Designing a minibinder against an Aeromonas DUF2314 domain-containing protein

The chemical problem at this site on the Aeromonas DUF2314 domain-containing protein was to fit helices against strands and loops where aliphatic side chains and tyrosines lay among charges of both signs. The starting binder, 78 residues long, faced this mixed surface with its second and third helices. All structures and binding outcomes here were predictions from modeled interfaces, not measurements.

Target sequence: MKPYKLTNAEEKAAAFPNTFKLPDAEARASLGPGIYAKLGFEPCIENCPTERMWVLVLNRLEGQPYLYEGILKNDPEFFPPEMLSCYDVVHFSPEHILDILRP

Starting binder: MKGLRKILSKKELEEMIKKAKEGKNAVKALVNIVLAKADSPEVSEEEKKELIKLLQEIVSPKNGLSVIIKILEKAYKE

Predicted structure:
């Protein structure tokens, strides 16, 4: 059981099109190693805010429920460390990506 | 992974091998060490790419810790 779920950025952008902009779908589907993806981590804890944090992309997964495997680059401010902490492995897909940083 | 010994010192490799052999939390500990090195100013962009390849191996579900230890020990002897 995961201690969080990821914000569905595509659904959020569709619901709030004037205030929420995403990278193009093609860009979100074509990440590779060394690129950063910003994700929204929604804790399964009452009254705990969503945290938007950067994930370093390492692997593209084929035949998996998620397209990407990466590592969290920051310690969360609100998550207990046992639930989510810096350098945890994170699995995600293009619909979860809020922003892209290509260093 | 060619030339890891040029990027990671023997002392750094010894620490990584020790952490890997301890087992529990080894992956996170190794990720921390490699990323700290990859983010340091003395590492070139080409060296950073090699460290990212090492990170891919460390986090891959296809690799057990014994595989990671063998990679690190090979580098240590270079």
């Amino acid at each position: 059981m995961k201690p969080y779920k990821l914000t569905n950025a595509e659904e959020k952008a569709a619901a709030f099109p004037n205030t929420f902009k995403l990278p193009d779908a093609e860009a979100r589907a074509s990440l590779g190693p060394g690129i950063y993806a910003k994700l929204g981590f929604e804790p399964c804890i009452e009254n705990c805010p969503t945290e938007r944090m950067w994930v370093l992309v390492l692997n593209r997964l084929e035949g998996q429920p998620y397209l990407y495997e990466g590592i969290l680059k920051n310690d969360p401010e609100f998550f207990p460390p046992e639930m989510l902490s810096c350098y945890d492995v994170v699995h995600f897909s293009p619909e979860h990506i809020l922003d892209i940083l290509r260093p | 992974m060619k030339g890891l010994r040029k990027i990671l010192s023997k002392k750094e490799l010894e620490e990584m091998i020790k952490k890997a052999k301890e087992g529990k939390n080894a992956v996170k500990a190794l990720v921390n060490i490699v990323l700290a090195k990859a983010d340091s100013p003395e590492v070139s962009e080409e060296e950073k790419k090699e460290l990212i390849k090492l990170l891919q191996e460390i986090v891959s579900p296809k690799n057990g810790l014994s595989v990671i230890i063998k990679i690190l020990e090979k580098a240590y002897k270079e």

Each design was made by swapping binder residues in the incumbent, the best design up to that point, and was judged against it.

1. K28W with D39Q was expected to reduce affinity. On helix 2, Lys28 had hydrogen-bonded to target Ser85 and paired with target Asp88, while binder Asp39 formed a salt bridge with target Lys73. The variant had no reliable pose. Removing the complementary charges plausibly hurt, though the two swaps' shares were unknown.

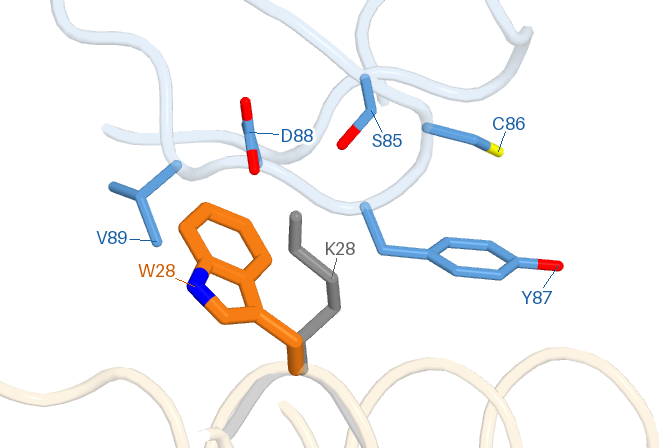
K28W laid onto the earlier pose, with the old side chain gray, the new one orange, and target residues including Ser85 and Asp88 blue. In every panel, a dashed line is a polar contact in that particular model; the text counts only contacts that most of the models share.

2. L35K was predicted to be severely damaging. Leu35, on helix 2, had rested against target Ile71 and Tyr87. No dependable pose emerged for the lysine, but burying a charge against these side chains, near target Lys73, was probably costly.

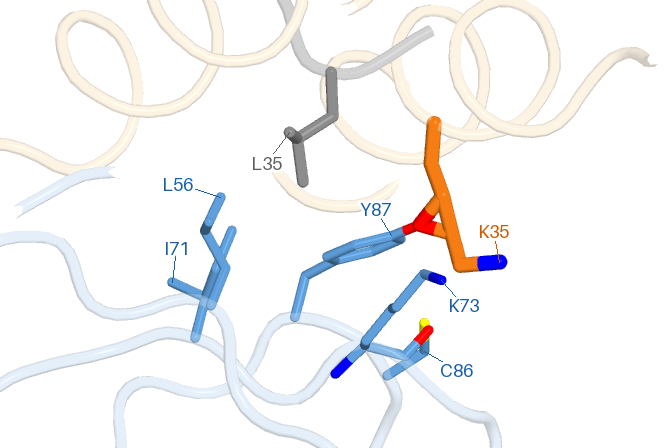
L35K with target Ile71, Lys73 and Tyr87.

3. For L55G, affinity was expected to fall. Leu55 on helix 3 had made a nonpolar contact with target Leu58. The variant could not be placed with confidence; glycine offered no side chain for that contact and may also have loosened the helix.

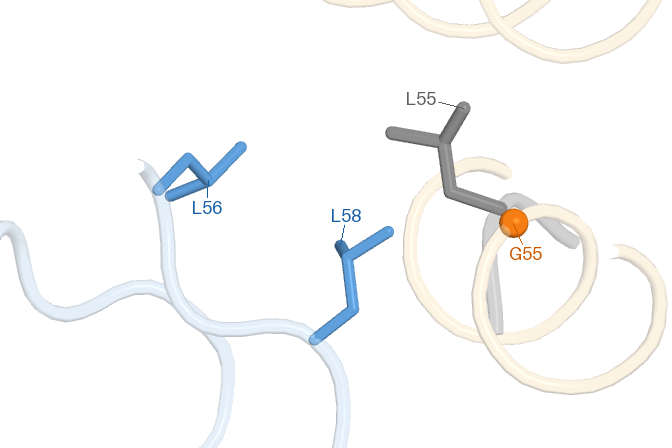
L55G beside target Leu56 and Leu58.

4. K28V was expected to reduce affinity sharply. Valine could reproduce neither the hydrogen bond to target Ser85 nor the salt bridge to target Asp88, and the binding pose was uncertain. The contacts did not explain why this fared worse than the double swap in design 1.

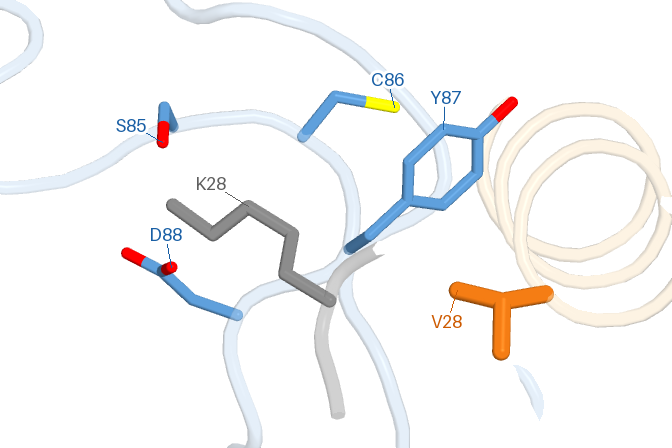
K28V overlaid on the earlier pose near target Ser85 and Asp88.

5. Together, N32V and V59D were predicted to be highly damaging. Asn32 on helix 2 had touched target Tyr87, and Val59 on helix 3 had lain against target Leu58 and Val89. Aspartate may have suited those nonpolar neighbors poorly and repelled target Glu69, but the pose was unresolved and neither swap was tested alone.

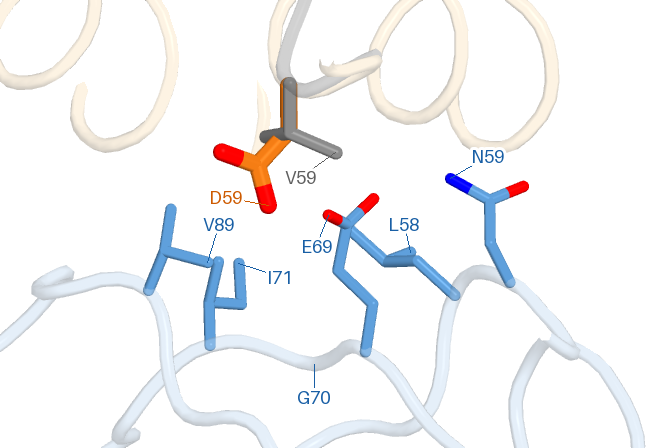
V59D laid onto the earlier pose among target Leu58, Glu69 and Val89.

6. V59R was predicted to be tolerated, with essentially no change, so the incumbent stayed. Arginine kept contact with target Leu58 and traded target Val89 for a salt bridge with target Glu69. Binder Asp39 and Lys48 gained hydrogen bonds to target Tyr87 and Tyr36, respectively, while binder Lys28, Val31 and Gln56 shed contacts. Gains and losses apparently balanced.

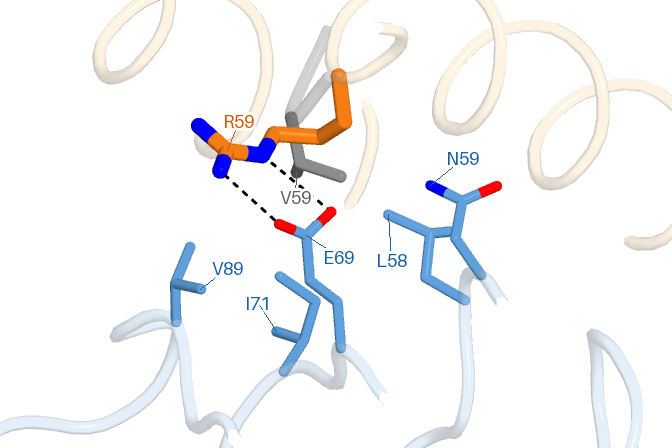
V59R with target Leu58, Glu69 and Val89.

7. A large drop in affinity was expected from L35K with Q56V. Binder Leu35 had covered target Ile71 and Tyr87, while Gln56 on helix 3 had touched target Pro33, Leu58 and Asn59 and hydrogen-bonded to that leucine's backbone. No reliable pose resulted. L35K had already fared badly alone, leaving the valine's effect unclear.

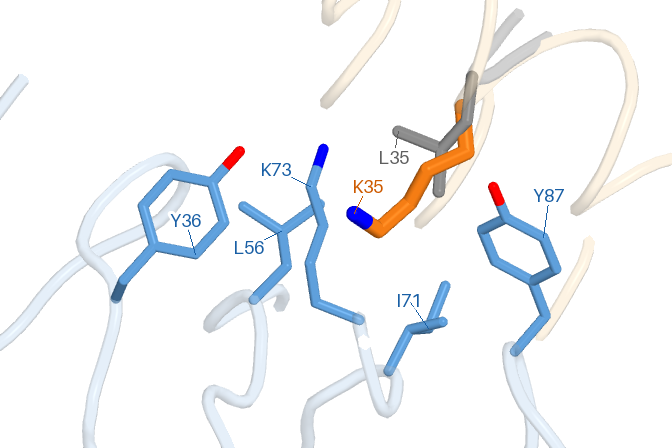
L35K amid target Tyr36, Ile71, Lys73 and Tyr87.

8. Q56L was predicted to be damaging. Leucine retained roughly glutamine's bulk but lacked a side-chain amide to bond with the backbone of target Leu58. Although the new contacts were uncertain, the result suggested that nonpolar bulk could not replace that polar interaction.

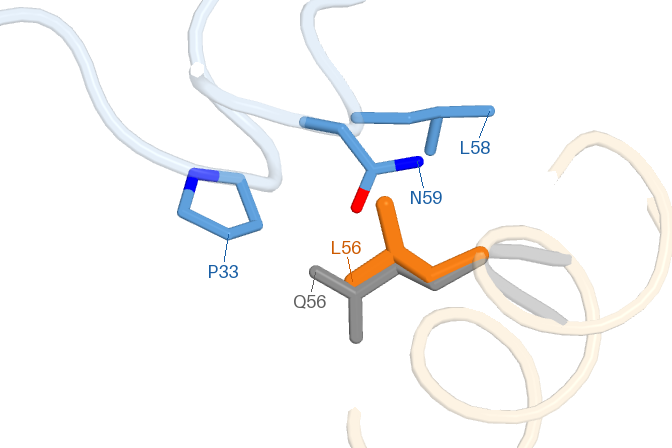
Q56L overlaid on the earlier pose beside target Pro33, Leu58 and Asn59.

9. L55Y was expected to reduce affinity greatly. Where leucine had fitted against target Leu58, tyrosine introduced a rigid ring and a hydroxyl, and no convincing pose was found. Taken with glycine, this suggested that binder position 55 needed a medium-sized nonpolar side chain.

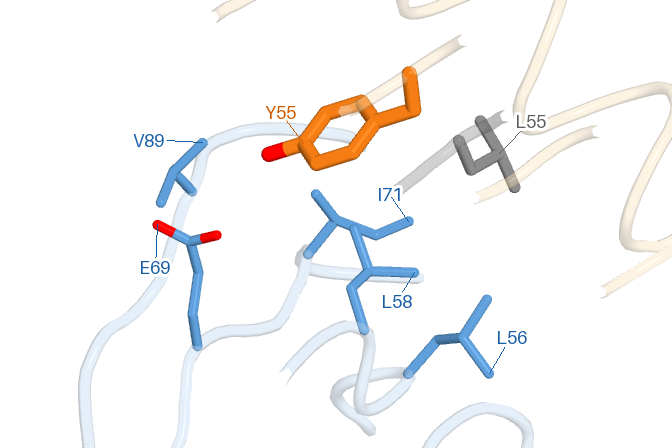
L55Y with target Leu56, Leu58 and Ile71.

10. The pair L35R and D39N was predicted to be very damaging. It put a charge where leucine had met target Ile71 and Tyr87, and neutralized the partner of target Lys73. The pose was unreliable, but either swap could have left too much positive charge in this region.

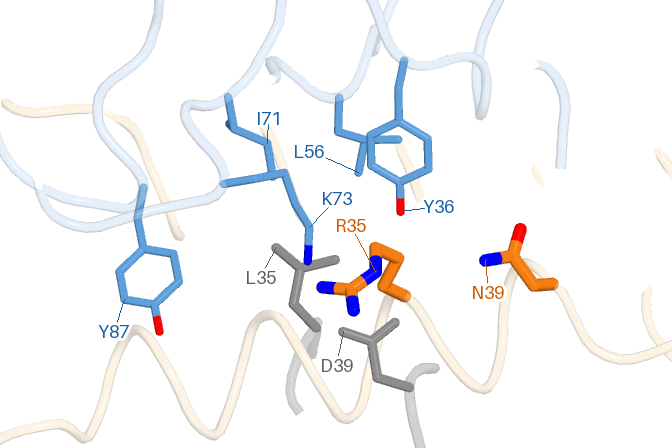
L35R and D39N near target Ile71, Lys73 and Tyr87.

11. V59I was expected to enhance affinity and became the incumbent. Isoleucine kept target Leu58 and reached target Glu69 and Ile71 in place of Val89, so its extra carbon probably filled the space better. Binder Asn32 gained a hydrogen bond to target Tyr87, although binder Lys28 lost its bond to target Ser85 and binder Gln56 parted from target Pro33 and Asn59.

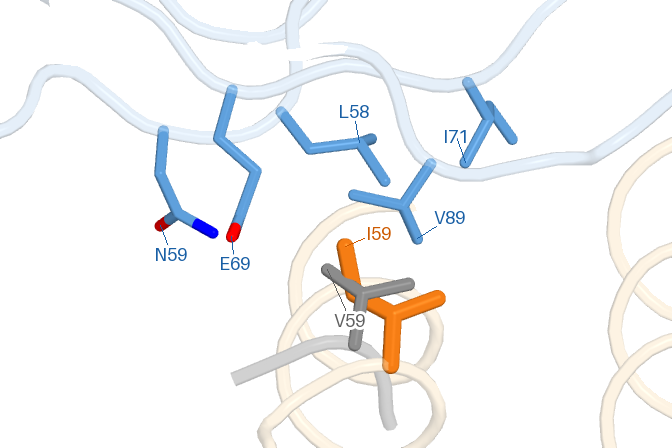
V59I among target Leu58, Glu69, Ile71 and Val89.

12. L35W was predicted to be advantageous and was carried forward with V59I. In the incumbent, Leu35 had touched only target Tyr87. Tryptophan spread across target Tyr36, Leu56, Ile71, Leu72, Lys73 and Tyr87, and hydrogen-bonded to Tyr36. Its broad, uncharged indole appeared to fill room that leucine had left empty while supplying a hydrogen-bond donor.

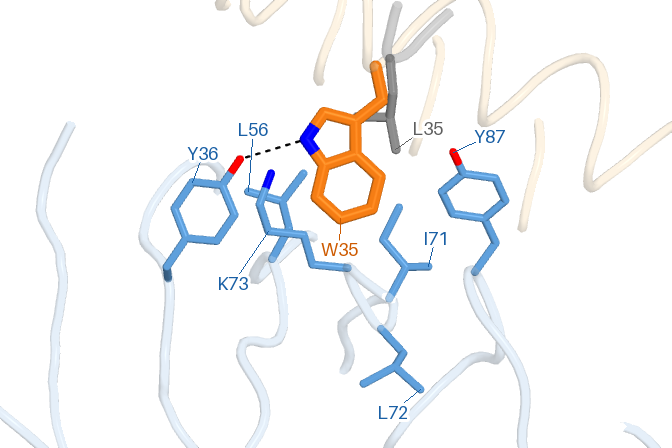
L35W with target Tyr36, Leu56, Ile71, Leu72, Lys73 and Tyr87.

13. W35V with I59R was expected to reduce affinity steeply. Of tryptophan's partners, valine retained only target Ile71 and Tyr87. Arginine kept isoleucine's contacts, reached target Val89 and formed a salt bridge with target Glu69. Despite some gains elsewhere, target Tyr87 lost its contacts with binder Lys28 and Val31 and its hydrogen bond to binder Asn32. Since arginine had been tolerated earlier, losing the indole seemed the likelier cause, though this was not isolated.

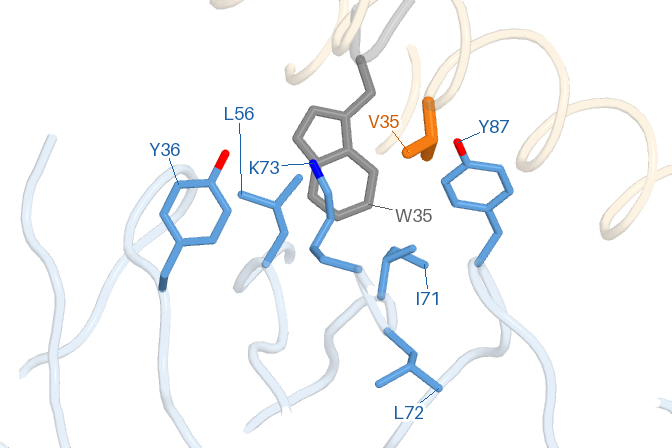
W35V with target Tyr36, Ile71 and Tyr87.

14. Combining V31K and N32D was predicted to be strongly damaging. Both helix 2 residues had leaned on target Tyr87, with the asparagine also hydrogen-bonding to it. The variant had no trustworthy pose; charges beside that ring may have paid heavily for shedding water.

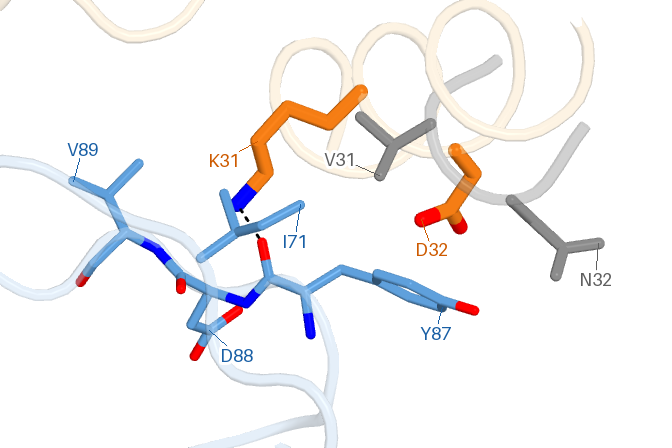
V31K and N32D near target Ile71, Tyr87 and Asp88.

15. With K28I and I59W, a major loss of affinity was expected. Binder Lys28 had lain along target Tyr87 and paired with target Asp88, while binder Ile59 met target Leu58 and Glu69. The pose was uncertain, and the missing charge, crowding by tryptophan, or both could have been responsible.

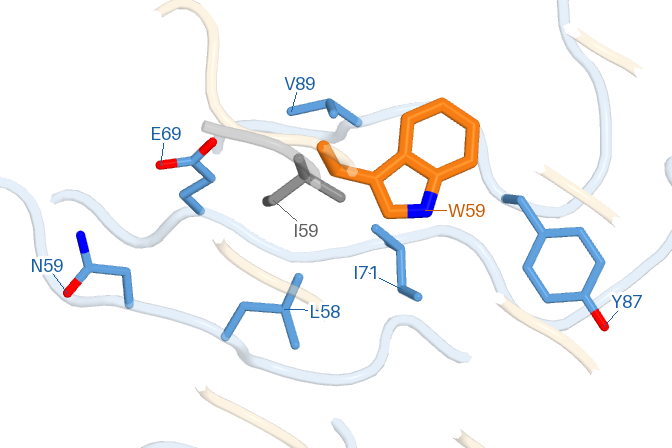
I59W among target Leu58, Glu69, Ile71 and Val89.

16. N32D alone was predicted to be severely damaging, so it could have accounted for design 14. Aspartate preserved asparagine's shape but replaced the neutral amide bonded to target Tyr87 with a carboxylate. No firm pose emerged, but the added charge or lost hydrogen-bond donor was the likely problem.

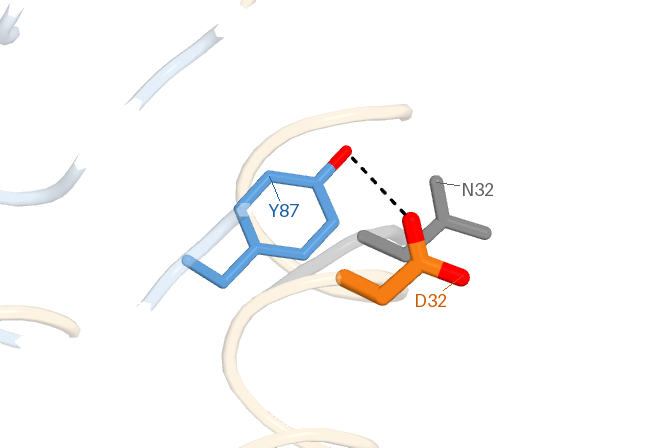
N32D beside target Tyr87.

17. V31M was expected to reduce affinity. Methionine kept valine's contact with target Tyr87 and added target Ile71, so the contacts did not explain the decline. Ordering a longer, flexible side chain may have cost more than it returned.

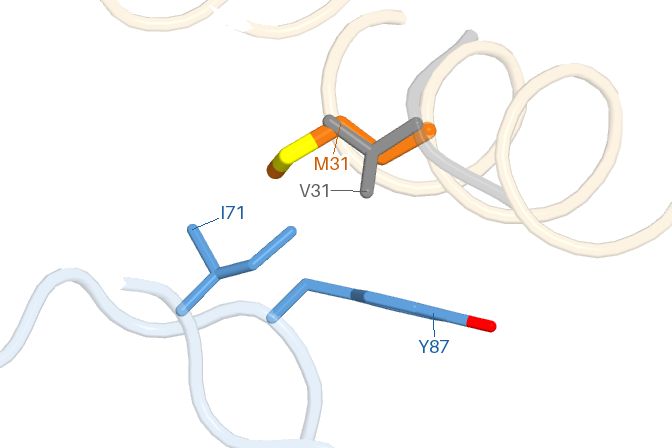
V31M with target Ile71 and Tyr87.

18. K11E with V31I was predicted to be highly advantageous, and both swaps entered the incumbent. Binder position 11, on helix 1, made no persistent target contact as lysine or glutamate, and isoleucine touched target Tyr87 as valine had. The contacts left the gain unexplained. A snugger fit or altered overall charge was possible, and neither swap could be credited alone.

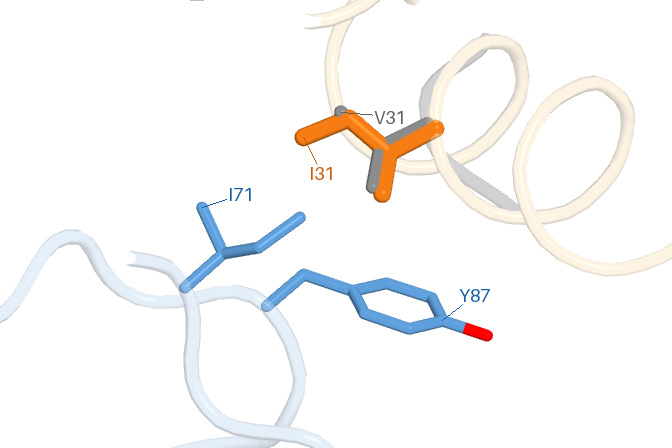
V31I with target Ile71 and Tyr87.

19. I31W with I52L was expected to reduce affinity drastically. Binder Ile31 had sat against target Tyr87, and Ile52 on helix 3 against target Pro33 and Gly34. The variant could not be reliably positioned. Tryptophan may have been too bulky, but leucine's different branching could also have mattered.

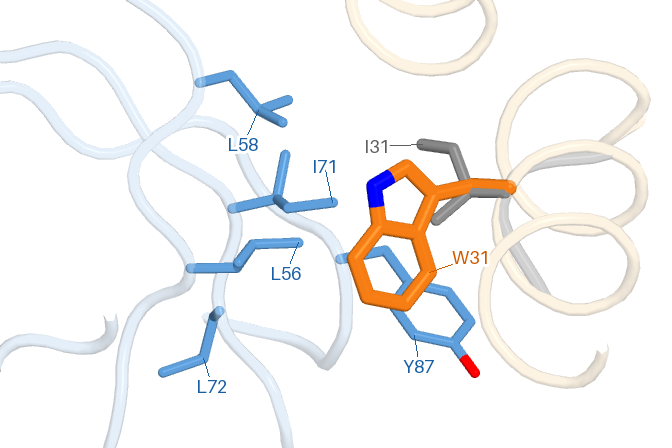
I31W laid onto the earlier pose near target Leu56, Ile71 and Tyr87.

The best overall was design 18, carrying K11E, V31I, L35W and V59I. Its interface was modeled with confidence, and it was predicted to bind far better than the starting binder.

Final binder: MKGLRKILSKEELEEMIKKAKEGKNAVKALINIVWAKADSPEVSEEEKKELIKLLQEIISPKNGLSVIIKILEKAYKE

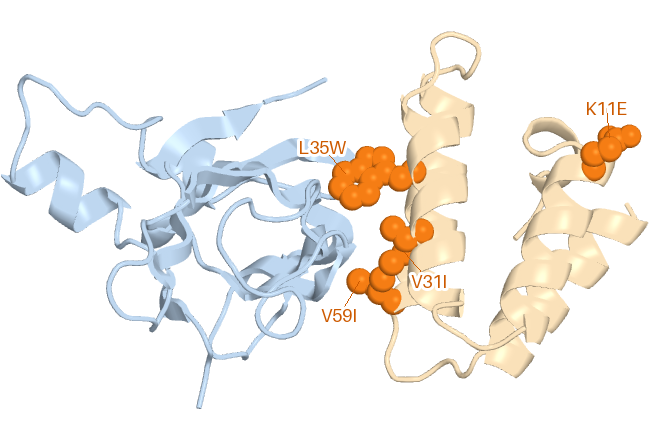
The final complex, with the target pale blue, the binder pale orange, and side chains differing from the start as orange spheres.

On binder helix 2, the predictions favored tryptophan at 35, spanning the surface from target Tyr36 to Tyr87, with isoleucine at 31 and neutral asparagine at 32 against the latter ring. Isoleucine's benefit was seen only alongside K11E. Flanking this cluster, the predictions favored keeping binder Lys28 and Asp39 paired with target Asp88 and Lys73.

On helix 3, they favored surrounding target Leu58 with leucine at 55, a backbone-bonding glutamine at 56 and isoleucine at 59, where arginine was a tolerated substitute for valine. Binder Ile52 covered target Pro33 and Gly34 but was never varied alone. The predictions argued against positive charge at 35, aspartate at 32, methionine at 31, valine at 28, glycine or tyrosine at 55, and leucine at 56.